The target is the bacterial nucleoid-associated protein E3V55_01005, or possibly one domain of it: MKFDIDNILQQAQKMQSQLEKVQKELEEVEVEGSAGGGMVTVKVNGKQELTAIKIEPEVLSEDVEMLEDLVLAAINQAISRSKQSAEEHMQKVTGGLMGNLPGGMKMPFPGS

The starting binder is a nanobody, numbered sequentially along its chain: EVQLVESGGGLVQAGGSLRLSCVASGIDVSTARLAWYRQPPGNERDWVATINKRSILYADSVKGRFTVSRDNAKNTLYLQMNSLEPEDTATYYCWDLQNNIWGQGTLVTVSS

Predicted structure:
Amino acid sequence: MKFDIDNILQQAQKMQSQLEKVQKELEEVEVEGSAGGGMVTVKVNGKQELTAIKIEPEVLSEDVEMLEDLVLAAINQAISRSKQSAEEHMQKVTGGLMGNLPGGMKMPFPGS
Amino acid sequence: EVQLVESGGGLVQAGGSLRLSCVASGIDVSTARLAWYRQPPGNERDWVATINKRSILYADSVKGRFTVSRDNAKNTLYLQMNSLEPEDTATYYCWDLQNNIWGQGTLVTVSS
């Protein structure tokens, strides 16, 4: 009895290549979070790295705890959107590869 | 475990009033950093107000019409909404900024 190990290895290599491509693409993704009606905005890339913060001058008349709260809210929103964007990109990559596996074979590594 | 439960939404005619409640557990409303947000149908969540230990900040669109208050004995945050306009129609959410926990929301519909 022969296992089709070469086909499984070829699909694993294709998956690894696609994951590397997704990592590069995530660096180019930009999402934004905001709070206080835009008084604080934060930009985050698809790797959840903060790339920019903008604070409108009007918020500087508030106490420091209020500014901290708005910054925290903007960051949390930006990170949540970054996670969603990265998940969507991963689904496009893994969904395409899973559909290409012969006979409905599963991926060679555990995934969620 | 932090939980927030909003209530008090309903249908009201323009010019009317409603009071929303956000009952908290797992945090102390008297010192917590909390916010009210709203999500109009088909739109993103919009900031309404942020409250911390010292101060309350309101969105320009609700200043003078909406008032945030606390009842520390009931561990509850309130949003008093007066002079309601159809543009105030939304699902209203309470948010714990530090723990990044949202309530389920309560729907407010303002008819013209």

The site centres on a helical stretch of the target, acidic around E65 and D69 and running past A73 and N76 to the basic R81. Beside it lie A35, the loop glycines G36 and G37, and M39. All structures and binding effects here come from computation, and none is a laboratory measurement. Each variant is built on and compared with the template, the best design so far.

How does N100→D affect the bound state, given that N100, in the binder's CDR3, only grazes target N76?

The bound state is predicted to be destabilised. The variant has no reliable pose, so contacts cannot explain why. The starting design remains the template.

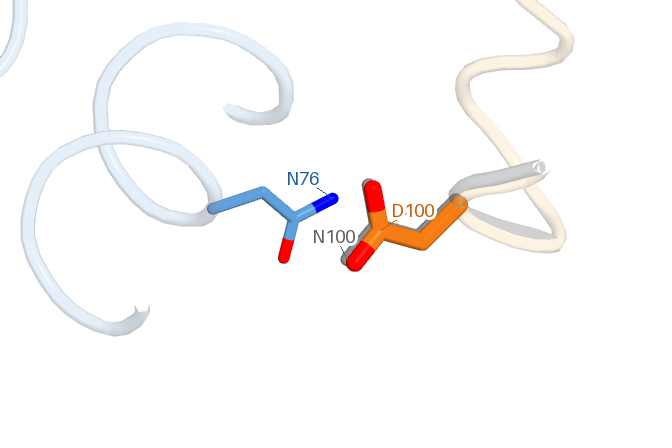
An overlay shows N100→D near target N76, with the old side chain gray, the new one orange and the target's residues blue. Each close-up shows one of several predicted models, with close polar atoms joined by dashes; some don't hold up in repeat predictions, and the text doesn't count them.

In CDR1, binder R33 forms salt bridges with target E68 and D69, while L97 in CDR3 rests against D69. Would R33→I + L97→E beat the template?

Most likely yes, by a large predicted margin, and it becomes the template. The pose shifts: I33 lies against target D69, while E97 meets A35 and hydrogen-bonds to the backbone of G36. Binder W47 gains target M39, and binder E44 loses its salt bridge to R81. An acid anchored on the glycine loop may be worth more than the lost charge pairs, though neither mutation is tested alone.

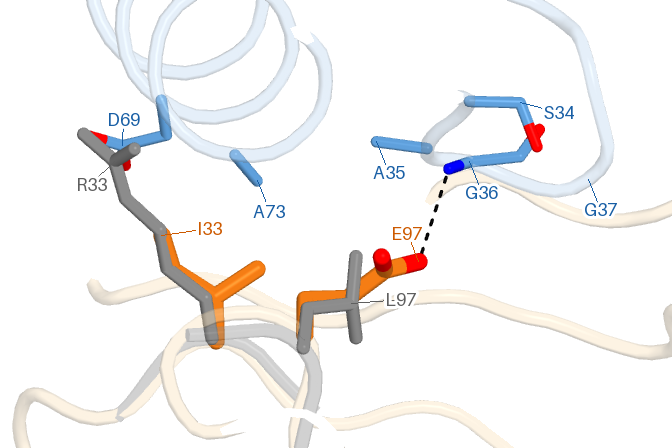
An overlay shows R33→I and L97→E with target A35, G36, D69 and A73.

In the binder's CDR2, T50 skims target G36, M66 and L70, S55 skims E62, D63 and M66, and L57 sits against M39 and E62. Is T50→I + S55→F + L57→Y a gain, a loss or neutral?

It is a large predicted loss, with no dependable pose. All three side chains grow, so crowding is plausible, but the blame cannot be assigned.

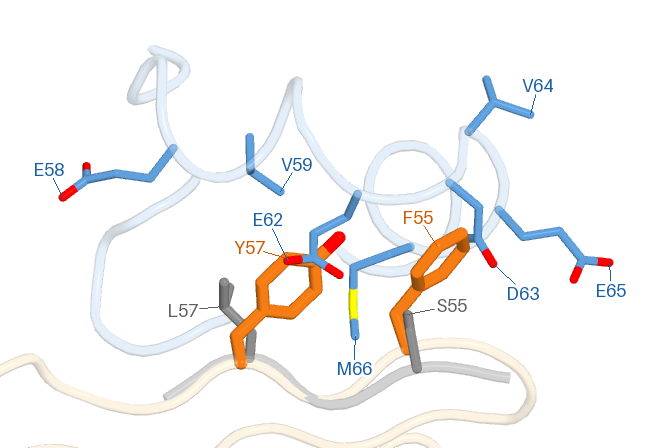
An overlay shows S55→F and L57→Y near target E62, D63 and M66.

Binder Q98, in CDR3, has no lasting contact with the target. What does Q98→F do to the bound state?

The bound state is essentially unaltered in the prediction, and the template stays. The ring only brushes target N76, probably burying too little surface to matter.

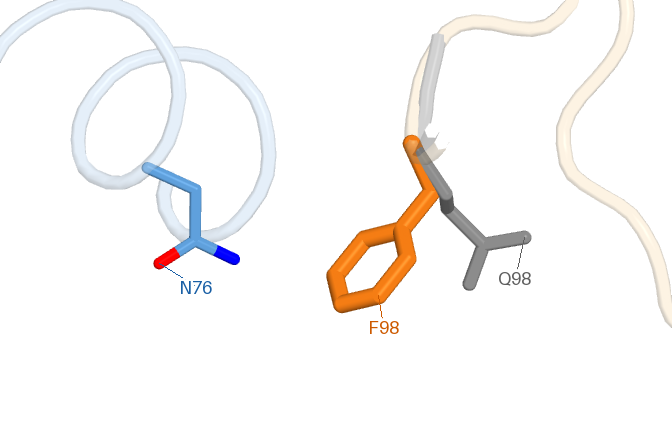
Q98→F is shown beside target N76.

Binder R54, in CDR2, pairs with target D63, L57 touches M39 and E62, and E97 holds A35 and G36. Would R54→Q + L57→V + E97→V bind better than the template?

Probably not; it is predicted to fall short. In a different pose, Q54 and V57 make no lasting contact, and V97 lies on target D69, L70 and A73. Valine cannot accept the loop's hydrogen bond, which may explain the move, although a salt bridge and CDR2 packing disappear too.

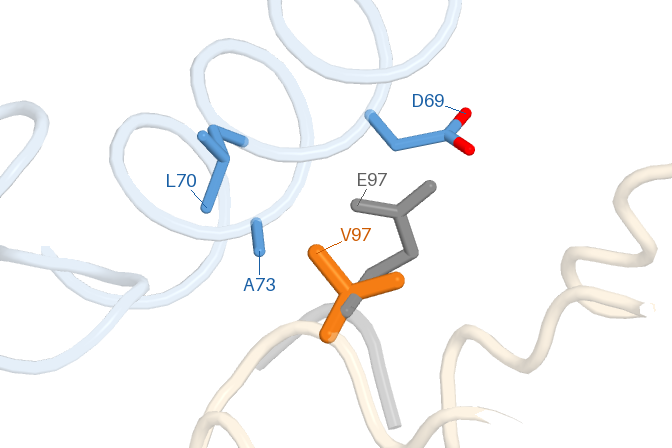
An overlay shows E97→V with target D69, L70 and A73.

With binder L57 still on target M39 and E62, and E97 on A35 and G36, does L57→Y + E97→V count as a gain, a loss or neutral?

It counts as a large loss in predicted binding, and no convincing pose emerges. A bulky ring at 57, the missing polar anchor at 97, or both could be responsible.

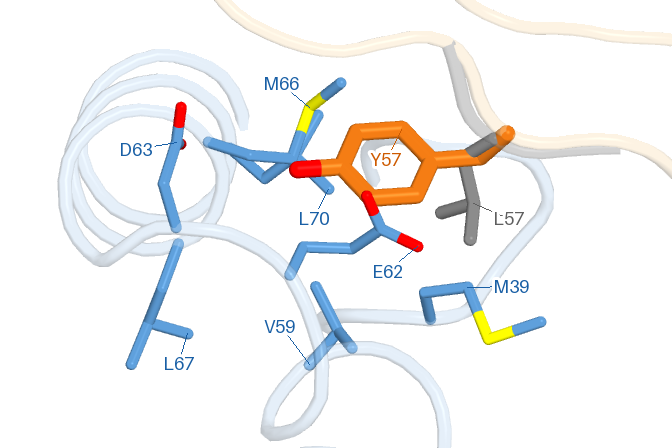
An overlay shows L57→Y near target M39, E62 and M66.

Binder I51, in CDR2, is at the fringe of target M66. How would you describe the effect of I51→Y on the bound state?

It is strongly destabilised in the model. Y51 makes no lasting target contact, and binder N100 loses a hydrogen bond to target Q77. The contacts hardly explain so large an effect. This position usually faces a nanobody's core, so tyrosine may distort the loop.

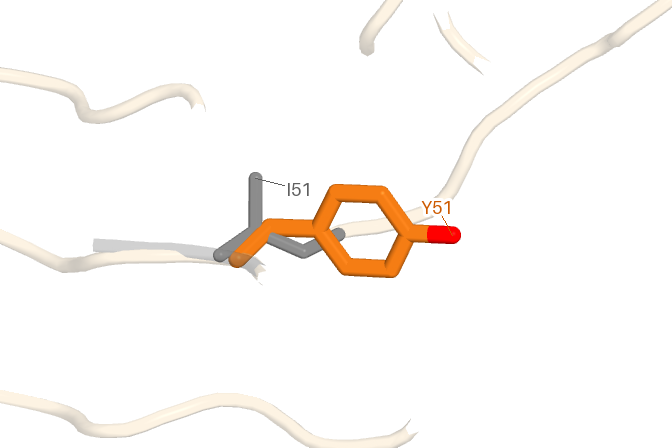
I51→Y is shown, with no target residue close enough to draw.

In the current template, binder N100 hydrogen-bonds to target Q77. If N100→D were built here, would it come out ahead?

Most likely, yes: predicted binding improves, and the mutation is carried forward. D100 rests on target Q77 and forms a salt bridge with R81. Binder I33 also gains target A73, T50 gains G36 and N52 gains D69, while binder D60 is no longer close to the like-charged target E58. This mutation hurt the starting design, so the shifted pose is probably what puts R81 within reach.

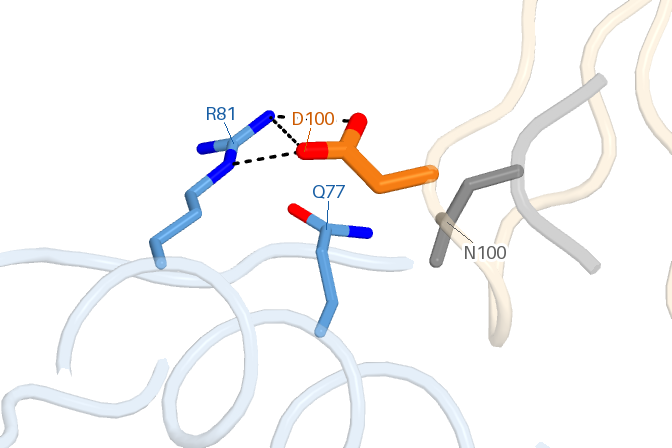
N100→D is shown with target Q77 and R81.

Binder N52, in CDR2, now touches target M66 and hydrogen-bonds to D69, R54 pairs with E65, and Q98 lies on A73 and N76. Is N52→G + R54→K + Q98→F a gain, a loss or neutral?

It is a predicted gain and becomes the template. G52 and K54 make only glancing contact, but the unchanged binder K53 now lies against target D69, with a salt bridge and a backbone hydrogen bond. F98 covers target L72, A73 and N76, and its backbone hydrogen-bonds to N76. Glycine may make room for K53, and the ring now finds nonpolar surface, but the credit belongs to the set.

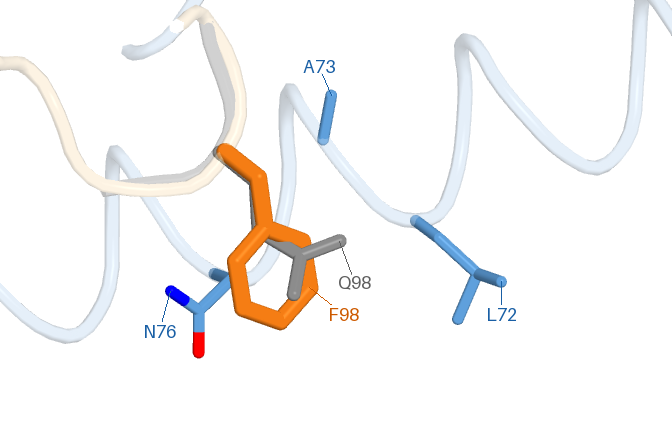
Q98→F is shown with target L72, A73 and N76.

Binder S55 grazes target E62 and M66, while E97 touches A35 and hydrogen-bonds to G36 and, through its backbone, Q77. What happens to the bound state with S55→W + E97→Q?

It is predicted to be destabilised. W55 spreads over target M66, D69 and L70, hydrogen-bonding to D69, and Q97 bonds to the backbone of S34 instead of G36. Binder K53 loses its packing and backbone bond to D69, and I33 leaves A73. The new contacts seem to displace better ones.

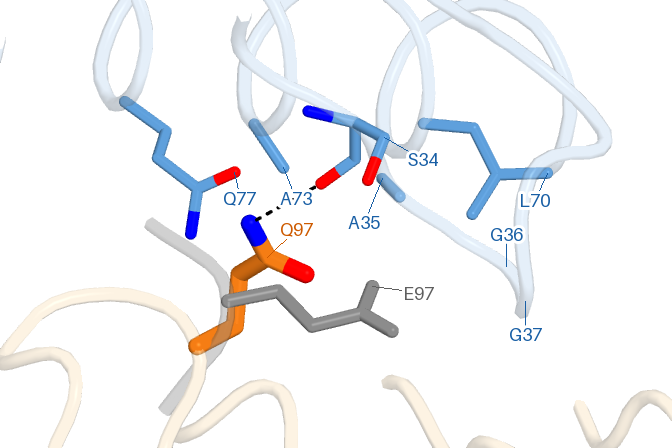
E97→Q is shown with target S34, A35, G36 and A73.

Binder I33 lies on target D69 and A73, G52 skims M66 and D69, and E97 holds A35, G36 and Q77. Would I33→R + G52→S + E97→L outdo the template?

Probably not; it is predicted to fall far short. The pose shifts, with R33 forming salt bridges to target E65 and D69, L97 lying on D69 and A73, and S52 making only light contact. Restoring the starting residues at 33 and 97 apparently gives up the loop anchor and loosens binder K53, and the new charge pairs do not compensate.

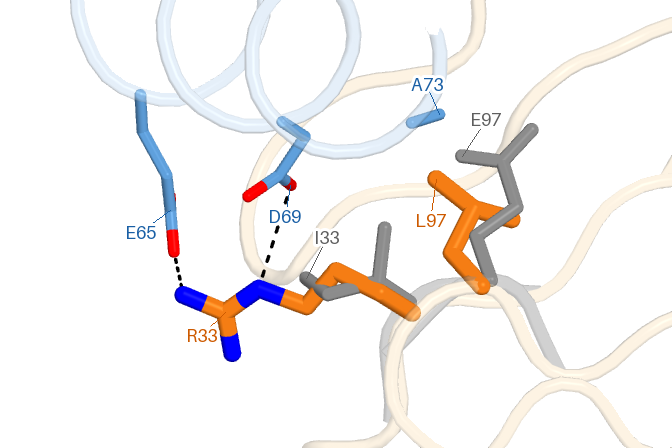
An overlay shows I33→R and E97→L with target E65, D69 and A73.

Binder K54 brushes target E65 and D69, S55 brushes E62 and M66, and L57 rests on E62 and M66. Is K54→H + S55→L + L57→V best called a gain, a loss or neutral?

The prediction is a loss. H54 hydrogen-bonds to target E65, L55 meets D63 and M66, and V57 adds M39, while binder F98 loses its backbone bond to N76. Extra CDR2 contact may come at CDR3's expense, but the contacts give no clear explanation.

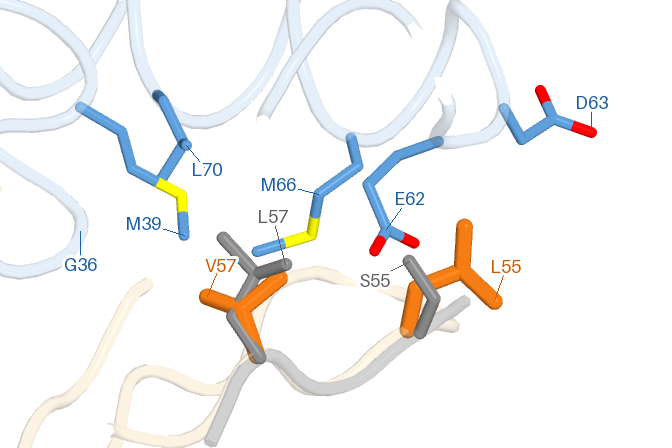
S55→L and L57→V are shown with target M39, E62, D63 and M66.

Binder I33 sits against target D69 and A73, and L57 against E62 and M66. How does the bound state respond to I33→L + L57→T?

It is destabilised in the model. L33 trades target A73 for L70, and T57 touches only M39. Binder K53 loses its packing and backbone bond to D69, and F98 its bond to N76. Leucine's different branching, threonine's shorter reach, or both may reseat the binder.

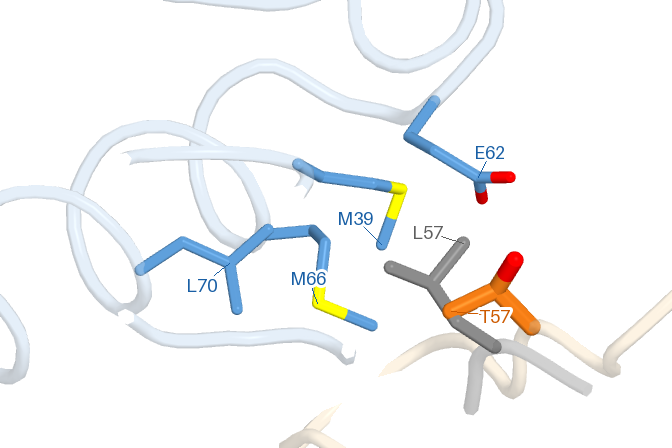
L57→T is shown with target M39, E62, M66 and L70.

Binder I33 touches target D69 and A73, E97 holds A35, G36 and Q77, and F98 covers L72, A73 and N76. Could I33→R + E97→L + F98→K beat the template?

Probably not; its predicted binding is far weaker, and no pose can be trusted. Replacing three interface side chains with such different chemistry probably leaves too little to hold the arrangement together.

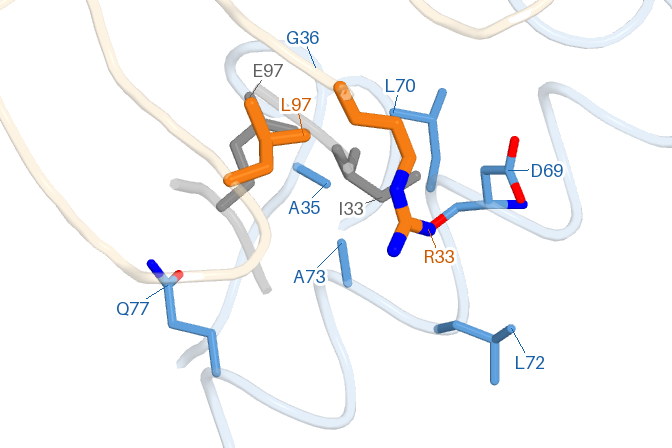
I33→R and E97→L are shown near target A35, G36, D69 and A73.

Binder T50 lies against target G36. Does T50→R make for a gain, a loss or no change?

It makes for a large predicted loss, without a reliable pose. Glycine lets a partner approach the backbone closely, and a long, charged arginine probably cannot fit there.

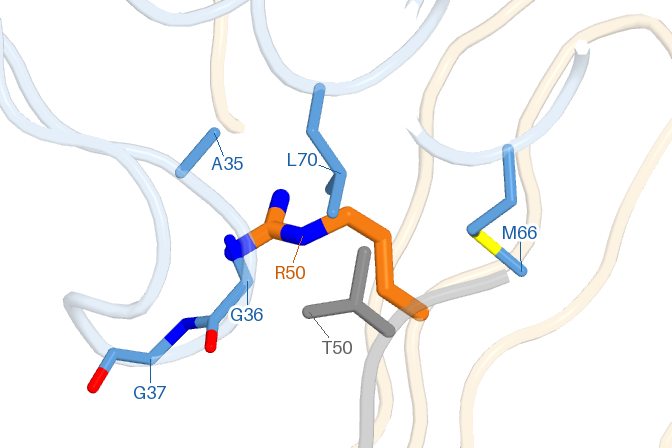
T50→R is shown near target G36, G37, M66 and L70.

Binder S55 has only light contact with target E62 and M66. What is the impact of S55→Y on the bound state?

The bound state is predicted to be destabilised. Y55 lies across target M66, D69 and L70, but binder I33 leaves A73, and K53 loses its packing and backbone bond to D69. The variant with tryptophan here lost those contacts too, suggesting that a large ring wedges its neighbours away from the helix.

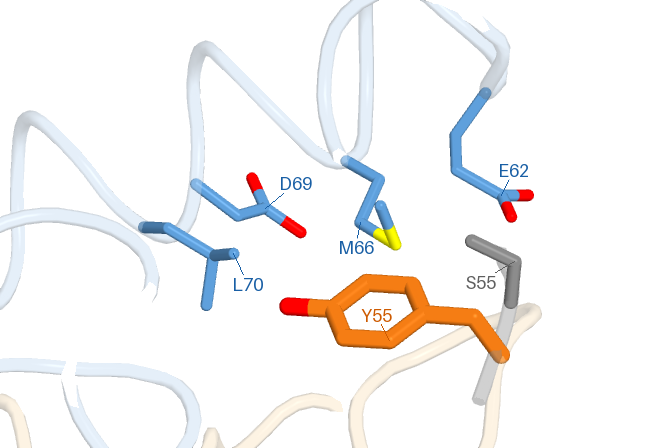
S55→Y is shown with target E62, M66, D69 and L70.

In the binder's CDR3, W95 rests on target Q77 and F98 on L72, A73 and N76. Would W95→S + F98→Q improve on the template?

Probably not; it is expected to bind less well. S95 makes no lasting contact, and Q98 keeps target A73 and N76 and gains a backbone bond to Q77, but loses L72. Binder T50 also leaves G36. Removing both rings probably sacrifices too much buried surface.

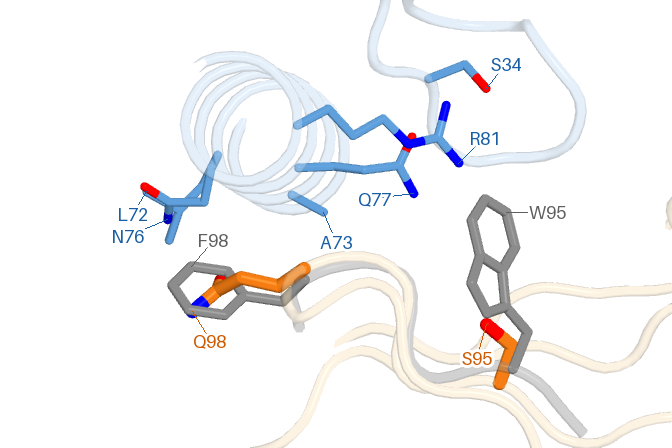
W95→S and F98→Q are shown with target L72, A73, N76 and Q77.

With binder F98 covering target L72, A73 and N76, is F98→D alone a gain, a loss or neutral?

It is a modelled loss. D98 touches target A73 and hydrogen-bonds to N76, but does not reach L72. A short, charged side chain seems a poor substitute for a ring on this largely nonpolar patch.

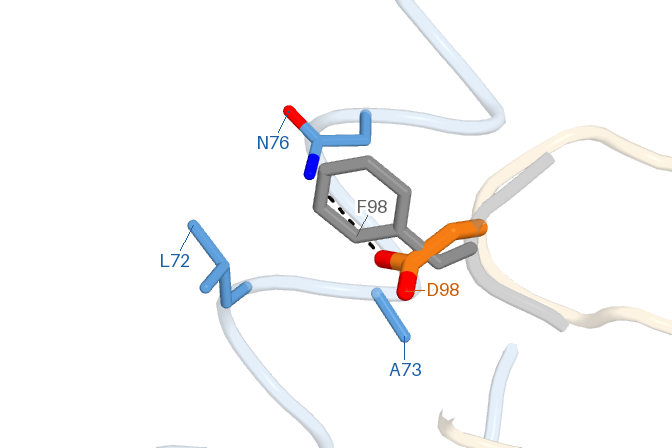
F98→D is shown with target L72, A73 and N76.

Binder I33 nestles against target D69 and A73. How does I33→M affect the bound state?

It is strongly destabilised in the prediction. Like leucine, M33 touches target D69 and L70 instead of A73, and binder K53 loses its hold on D69, this time including the salt bridge. Position 33 seems to need isoleucine's compact, branched shape as well as its nonpolar character.

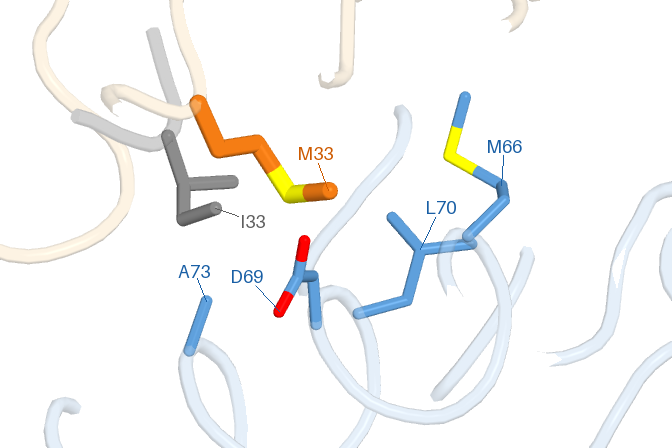
I33→M is shown with target M66, D69, L70 and A73.

The best design overall carries R33→I + N52→G + R54→K + L97→E + Q98→F + N100→D. It has a confidently modelled interface and is predicted to bind far better than the starting nanobody: EVQLVESGGGLVQAGGSLRLSCVASGIDVSTAILAWYRQPPGNERDWVATIGKKSILYADSVKGRFTVSRDNAKNTLYLQMNSLEPEDTATYYCWDEFNDIWGQGTLVTVSS

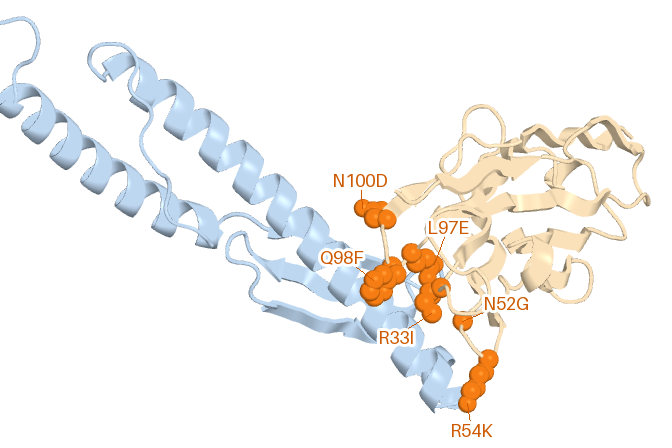
The final complex is shown with the target pale blue, the binder pale orange and the side chains that differ from the start as orange spheres.

What does this target want from a binder?

The predictions favor holding the glycine loop and the helix together. At the loop, they favor glutamate at binder position 97 to bond with the backbone of target G36, alongside binder W47 and a small threonine at 50. Along the helix, they favor isoleucine at 33 on target D69 and A73, lysine at 53 paired with D69, and leucine at 57 on E62 and M66. Further along, they favor phenylalanine at 98 over target L72, A73 and N76, tryptophan at 95 on Q77, and aspartate at 100 facing R81. The preferences at 98 and 100 appear only once the surrounding interface is in place, and those at 57, 95 and 97 rest on combined mutations.

The predictions disfavor bulky replacements at binder positions 50, 51 and 55, methionine at 33, aspartate at 98, and variants that make 97 nonpolar. Extra contacts or salt bridges are not favored when they loosen binder K53 from target D69 or give up the anchor on the glycine loop.